The target is a SnoaL-like domain-containing protein.

Target sequence: MTDTQVSAQQSVAERAIAEHIRLVSSGQIDEWIDLFAPDAVLEFPFAPTGVPGAVQGRDALIAHMNNFPKTFDVKFVDLVFHQSTEPTKAIAEFRSTGRAVTTGKPYEQTCISVVYTDAAGRITRYVDYWNPLVAIEALTPGTDGAGADQVAFGS

Starting binder sequence: MKLVLEFKTLEDAEAFLRAFARMFPGDPDDVERVEPEDPDDLPEPSGEFAVRLADGEELVLRQDEDGKFYIYRREPER

Every structure and every effect on binding described here is predicted by computation, not measured.

What happens if the binder takes two replacements, Leu3 to Ile and Arg22 to Gly? Predicted binding is much stronger, and this design becomes the baseline. In the binder's first strand, Leu3 rested on the target's Phe153, whereas Ile reaches a nonpolar patch of Pro48, Pro132 and Ile136. In the helix, Arg22 lay near the target's Lys70, and Gly removes that pairing of positive charges. Either replacement could account for the gain.

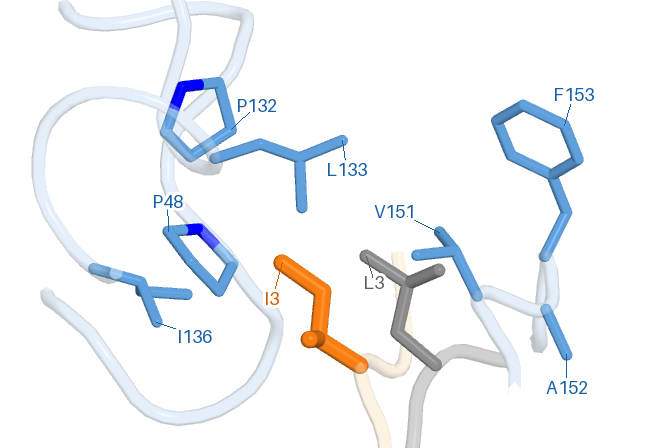
Leu3 to Ile near the target's Pro48, Pro132, Ile136 and Phe153, with the old side chain gray, the new one orange and target residues blue. In every panel, a dashed line is a polar contact in that particular model; a bond that most other predictions lack is treated as absent in the text.

How does the binder fare with Val4 to Thr, Ser46 to Ala and Gly47 to His? It comes out ahead in the prediction, and all three are kept. Val4 only grazed the target's Gln150, while Thr, which suits strands well, makes a backbone hydrogen bond with the target's Ala152. In the second strand, His47 supplies a ring to lie against the target's Pro52. Position 46 has no lasting contact either way.

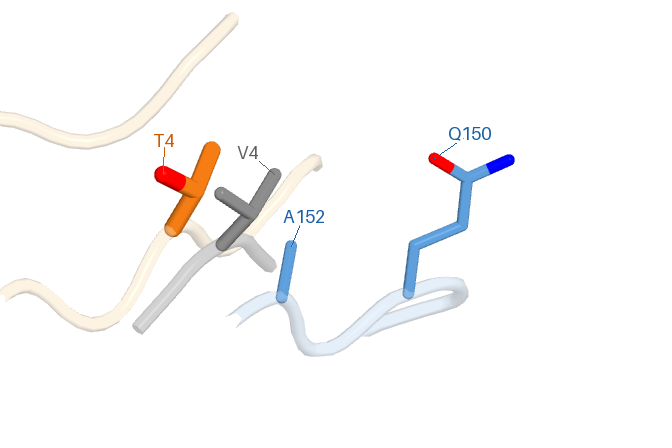
Val4 to Thr beside the target's Gln150 and Ala152.

What about Thr4 to Val, Gly22 to Arg and His47 to Gly? The combination is computed to be highly unfavorable, so the baseline stays. The binder gives up its contacts with the target's Ala152 and Pro52, and Arg22 again lies against the target's Lys70. The binder's Asp27 also loses its salt bridge to that lysine, suggesting that positive charge fits poorly here.

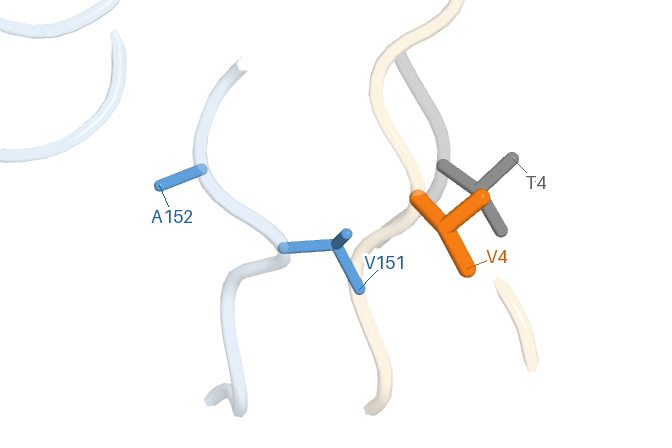
Thr4 to Val beside the target's Val151 and Ala152.

Do Glu6 to Thr and Leu10 to Val make a difference? Predicted binding is weaker, and neither is kept. Glu6 paired its backbone with the target's Asp149. Thr still hydrogen-bonds to that residue, but its backbone partner becomes the target's Gly147. The binder shifts, and its Leu5 leaves the target's Ile136. Neither residue at position 10 holds a contact with the target.

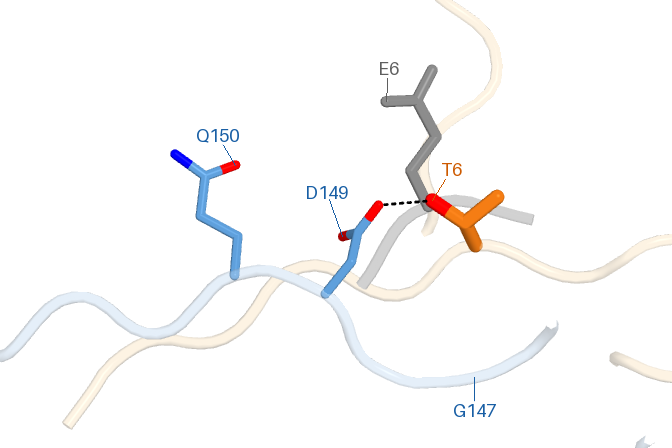
Glu6 to Thr with the target's Gly147, Asp149 and Gln150.

Where do Lys2 to Phe and Phe20 to Tyr lead? The design falls far behind in the prediction and is set aside. Lys2 made a backbone hydrogen bond with the target's Gly154, while Phe merely brushes the target's Thr49. Tyr20 keeps the old contact with the target's Val51, adds Pro48 and Ile136, and hydrogen-bonds to the Thr49 backbone. Yet the binder's Ile3 loses Pro48 and its Leu5 loses Ile136, so the new contacts may come at the first strand's expense.

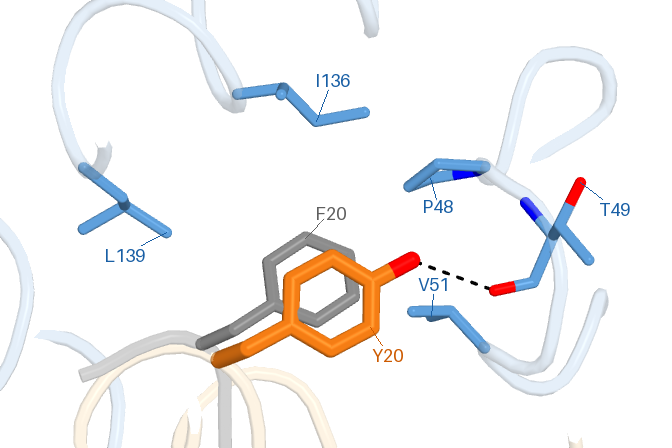
Phe20 to Tyr among the target's Pro48, Thr49, Val51 and Ile136.

Suppose the replacements are Glu6 to Arg and Phe16 to Tyr? Predicted binding is much weaker, leaving the baseline in place. No reliable bound arrangement emerges, so only the old contacts offer clues. Phe16, in the helix, sat on the target's Ile136, Leu139 and Thr140, where an added hydroxyl might be costly to bury. Arg could equally have upset pairing with the target's Asp149.

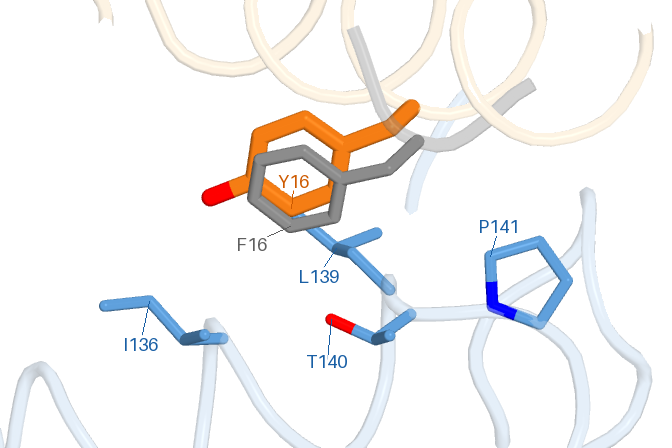
Phe16 to Tyr with the target's Ile136, Leu139 and Thr140.

What follows from Leu5 to Ile, Glu6 to Ala and Asp29 to Asn? They are computed to be strongly unfavorable and are dropped. Ile5 keeps the target's Ile136 but trades Val151 for Thr140, and Ala6 lacks the backbone bond to the target's Asp149. In the loop after the helix, neutral Asn29 cannot make the salt bridge that Asp formed with the target's Lys70. Two separate anchors thus loosen together.

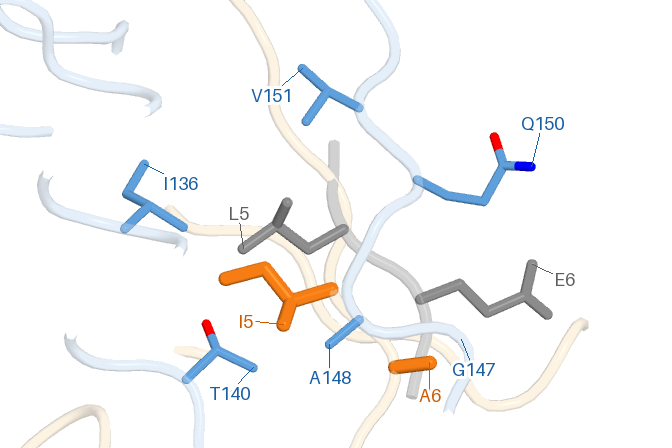
Leu5 to Ile and Glu6 to Ala near the target's Ile136, Thr140, Ala148 and Val151.

And Ile3 to Leu, with Phe20 to Leu and His47 to Gly? Predicted binding is essentially unchanged, and the baseline is retained. Leu3 holds the target's Pro48 and Phe153 but not Ile136, Leu20 covers Val51 as Phe did, and Gly47 gives up Pro52. Unless opposing effects cancel, neither Ile3 nor His47 is indispensable, which points to positions 22 and 4 as likelier sources of the earlier gains.

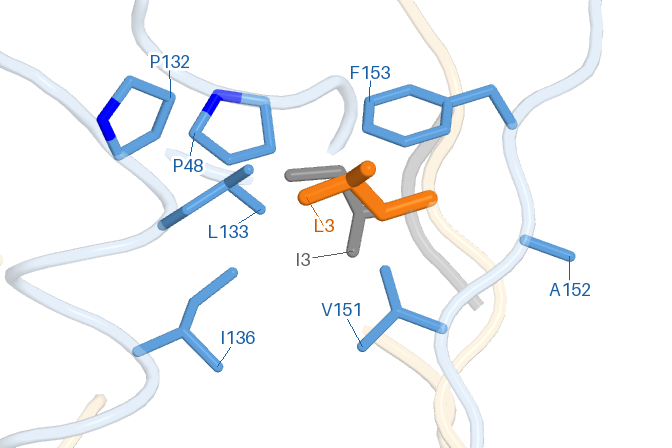
Ile3 to Leu near the target's Pro48, Ile136 and Phe153.

How are Phe20 to Ile and Asp27 to Ser received? The pair comes out far behind in the prediction and is discarded. Ile20 touches the target's Leu139 instead of Val51, perhaps because a side chain branched near the backbone reaches differently from Phe or Leu. Ser27 has no charge to sustain the salt bridge with the target's Lys70. Either loss could matter.

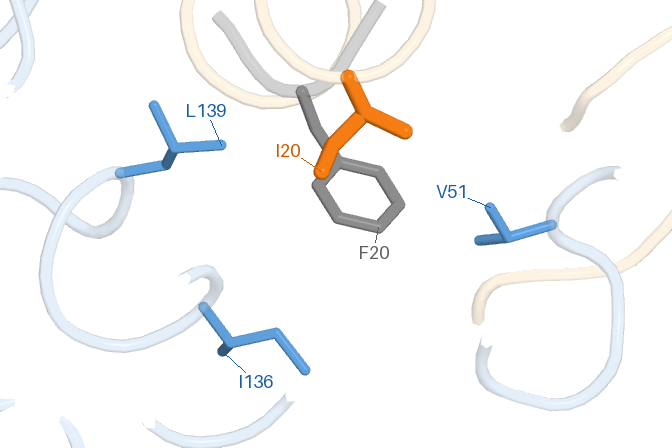
Phe20 to Ile with the target's Val51, Ile136 and Leu139.

What if Phe20 to Leu is paired with Phe24 to Tyr? Predicted binding is stronger, making this the new baseline. Leu20 preserves the contact with the target's Val51. Just past the helix, Tyr24 retains Phe's contacts with the target's Val51, Pro52 and Asn67, and adds a hydrogen bond to the backbone of the target's Gly50. That bond is a plausible source of the gain, though Leu may contribute. The binder's Asp27 loses its salt bridge, which therefore seems dispensable.

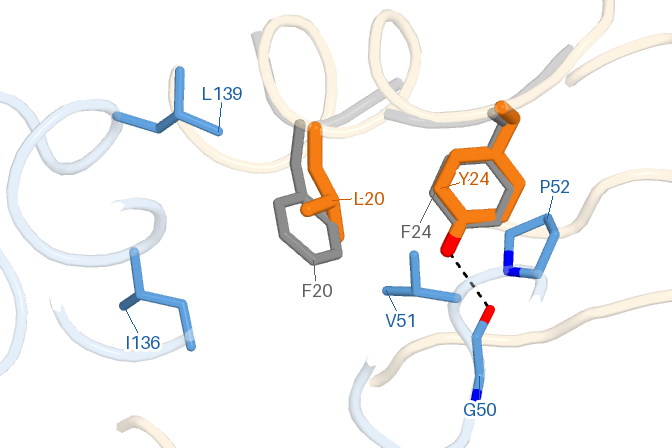
Phe24 to Tyr and Phe20 to Leu around the target's Gly50, Val51 and Pro52.

What comes of Tyr24 to Phe together with Gln63 to Ala? The computed effect is very unfavorable, and Tyr and Gln stay. Phe24 still lies on the target's Val51 and Pro52 and gains Phe44, but the hydrogen bonds to Gly50 and Asn67 disappear. Gln63, in the binder's third strand, had only skimmed the target's Pro52, and Ala has no stable contact. This supports a role for the hydroxyl without isolating it.

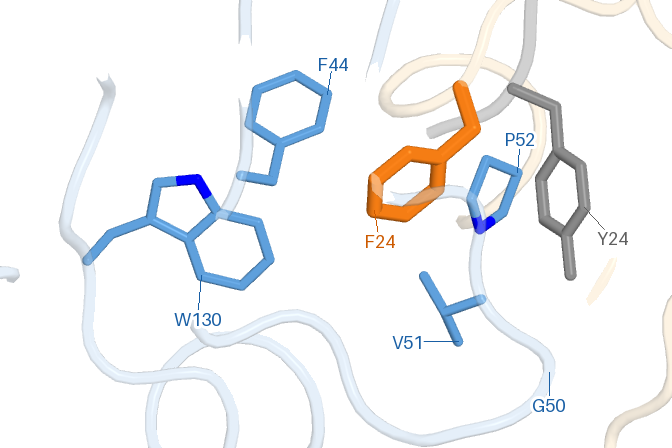
Tyr24 to Phe among the target's Phe44, Gly50, Val51 and Pro52.

How about Lys2 to Asn and Met23 to Glu? Predicted binding is far weaker, so both are abandoned. The model cannot place this binder with confidence. Met23, at the end of the helix, nestled against the target's Trp130 and Leu139, greasy surroundings that would probably penalize a charged Glu. Lys2 lay along the target's Gly154 and Ser155, so its replacement may share the blame.

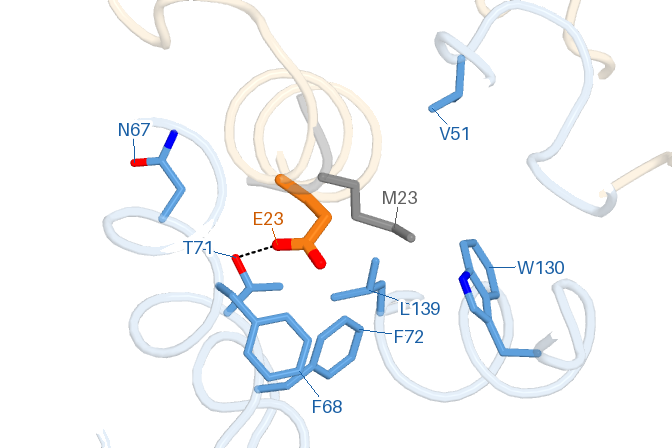
Met23 to Glu near the target's Phe72, Trp130 and Leu139.

What do Glu6 to Thr, Ala15 to Leu and Ala19 to Gly bring? They put the design far behind in the prediction, and none is adopted. Thr6 loses the target's Asp149. In the helix, Leu15 reaches the target's Thr102 and Pro141 where Ala scarcely touched, while Gly19 exchanges packing on Thr102 and Leu139 for a backbone hydrogen bond to Thr71. The binder's Tyr24 also loses its bond to the target's Gly50.

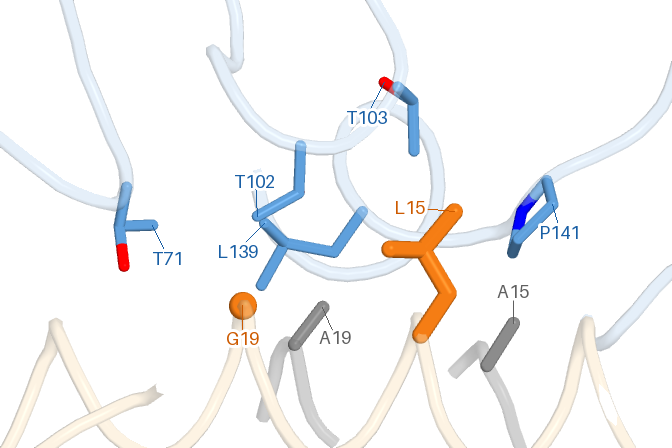
Ala19 to Gly and Ala15 to Leu near the target's Thr71, Thr102, Leu139 and Pro141.

How do Glu6 to Thr and Leu10 to Val behave on the present baseline? Predicted binding is much weaker, and the baseline holds. Position 10 again has no lasting target contact, and this time neither does Thr6. The binder's Lys2 and Thr4 also lose their backbone bonds to the target's Gly154 and Ala152, suggesting that the whole strand pairing comes undone.

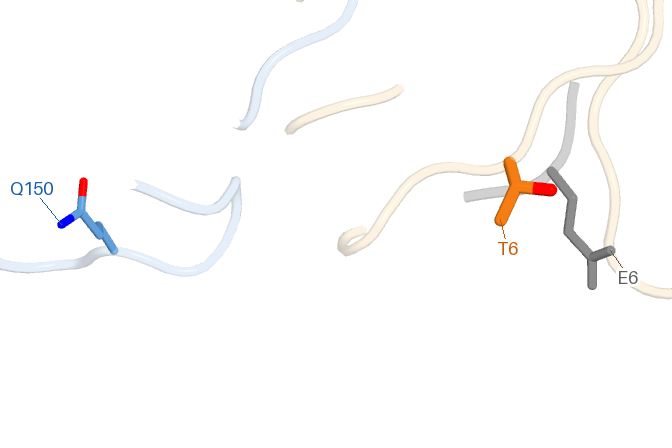
Glu6 to Thr beside the target's Gln150.

And if Glu6 to Thr comes with just Ala19 to Gly? This is computed to be highly unfavorable and is not retained. Thr6 only grazes the target's Gln150, and Gly19 makes only faint contact with the target's Thr102 and Leu139, where Ala's methyl group fitted. Gly can also destabilize a helix. The design suffers even without Leu15.

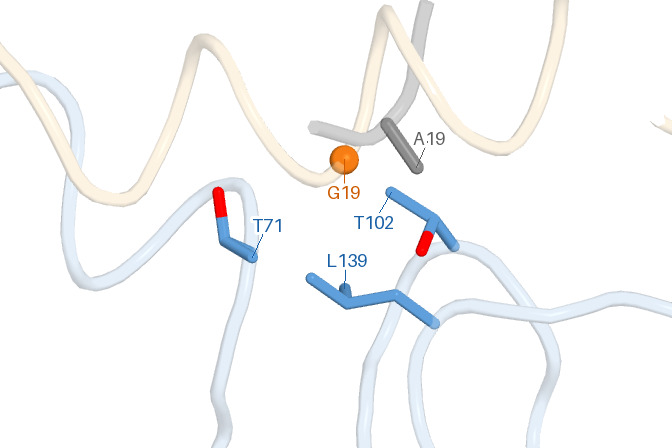
Ala19 to Gly near the target's Thr71, Thr102 and Leu139.

What is the effect of Glu6 to Asp and Asp27 to Glu? Predicted binding is far weaker, and both are rejected. The charges are preserved, yet the binder shifts and its positions 2, 4 and 6 lose their backbone bonds to the target. Asp27 only brushed the target's Lys70, and Glu finds no steady partner. Charge alone evidently does not suffice, though the contacts do not reveal why Glu6 would hold the strand better.

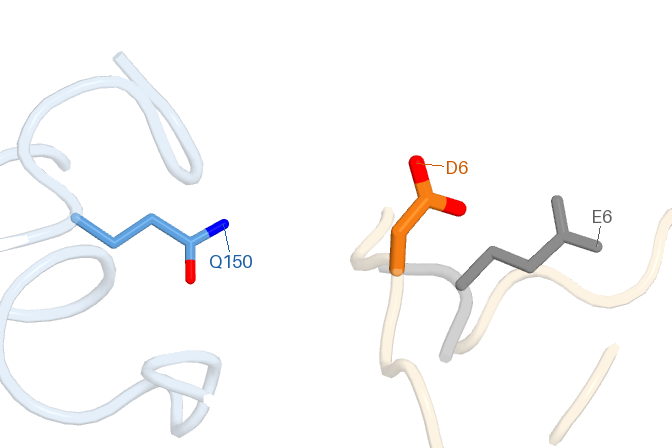
Glu6 to Asp beside the target's Gln150.

The best design overall comes from the tenth step, and its predicted binding is much stronger than at the start. It carries Ile3, Thr4, Leu20, Gly22, Tyr24, Ala46 and His47.

Final binder sequence: MKITLEFKTLEDAEAFLRALAGMYPGDPDDVERVEPEDPDDLPEPAHEFAVRLADGEELVLRQDEDGKFYIYRREPER

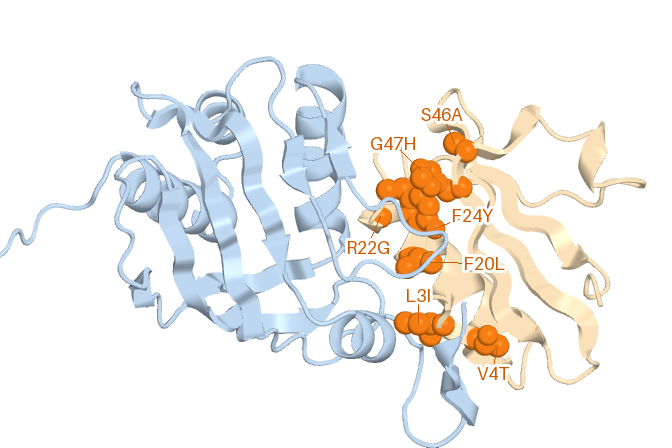
The whole final complex, with the target pale blue, the binder pale orange and side chains that differ from the start as orange spheres.

What, then, does this target want? The predictions favor a binder strand whose Lys2, Thr4 and Glu6 pair through their backbones with the target's Gly154, Ala152 and Asp149, with nonpolar side chains at positions 3 and 5 facing the target's Phe153, Val151 and Ile136. In the binder's helix, they favor Phe16, a small Ala19 and Met23 around the target's Leu139, plus Leu or Phe at position 20 against Val51. In the following loop, they favor Tyr24 bonding to the target's Gly50 and an acidic Asp29 opposite its Lys70.

They argue against Arg at binder position 22, polar groups at 16 or 23, Gly at 19, and replacing Lys2 or Glu6. Since every step combined replacements, each of these preferences remains an inference.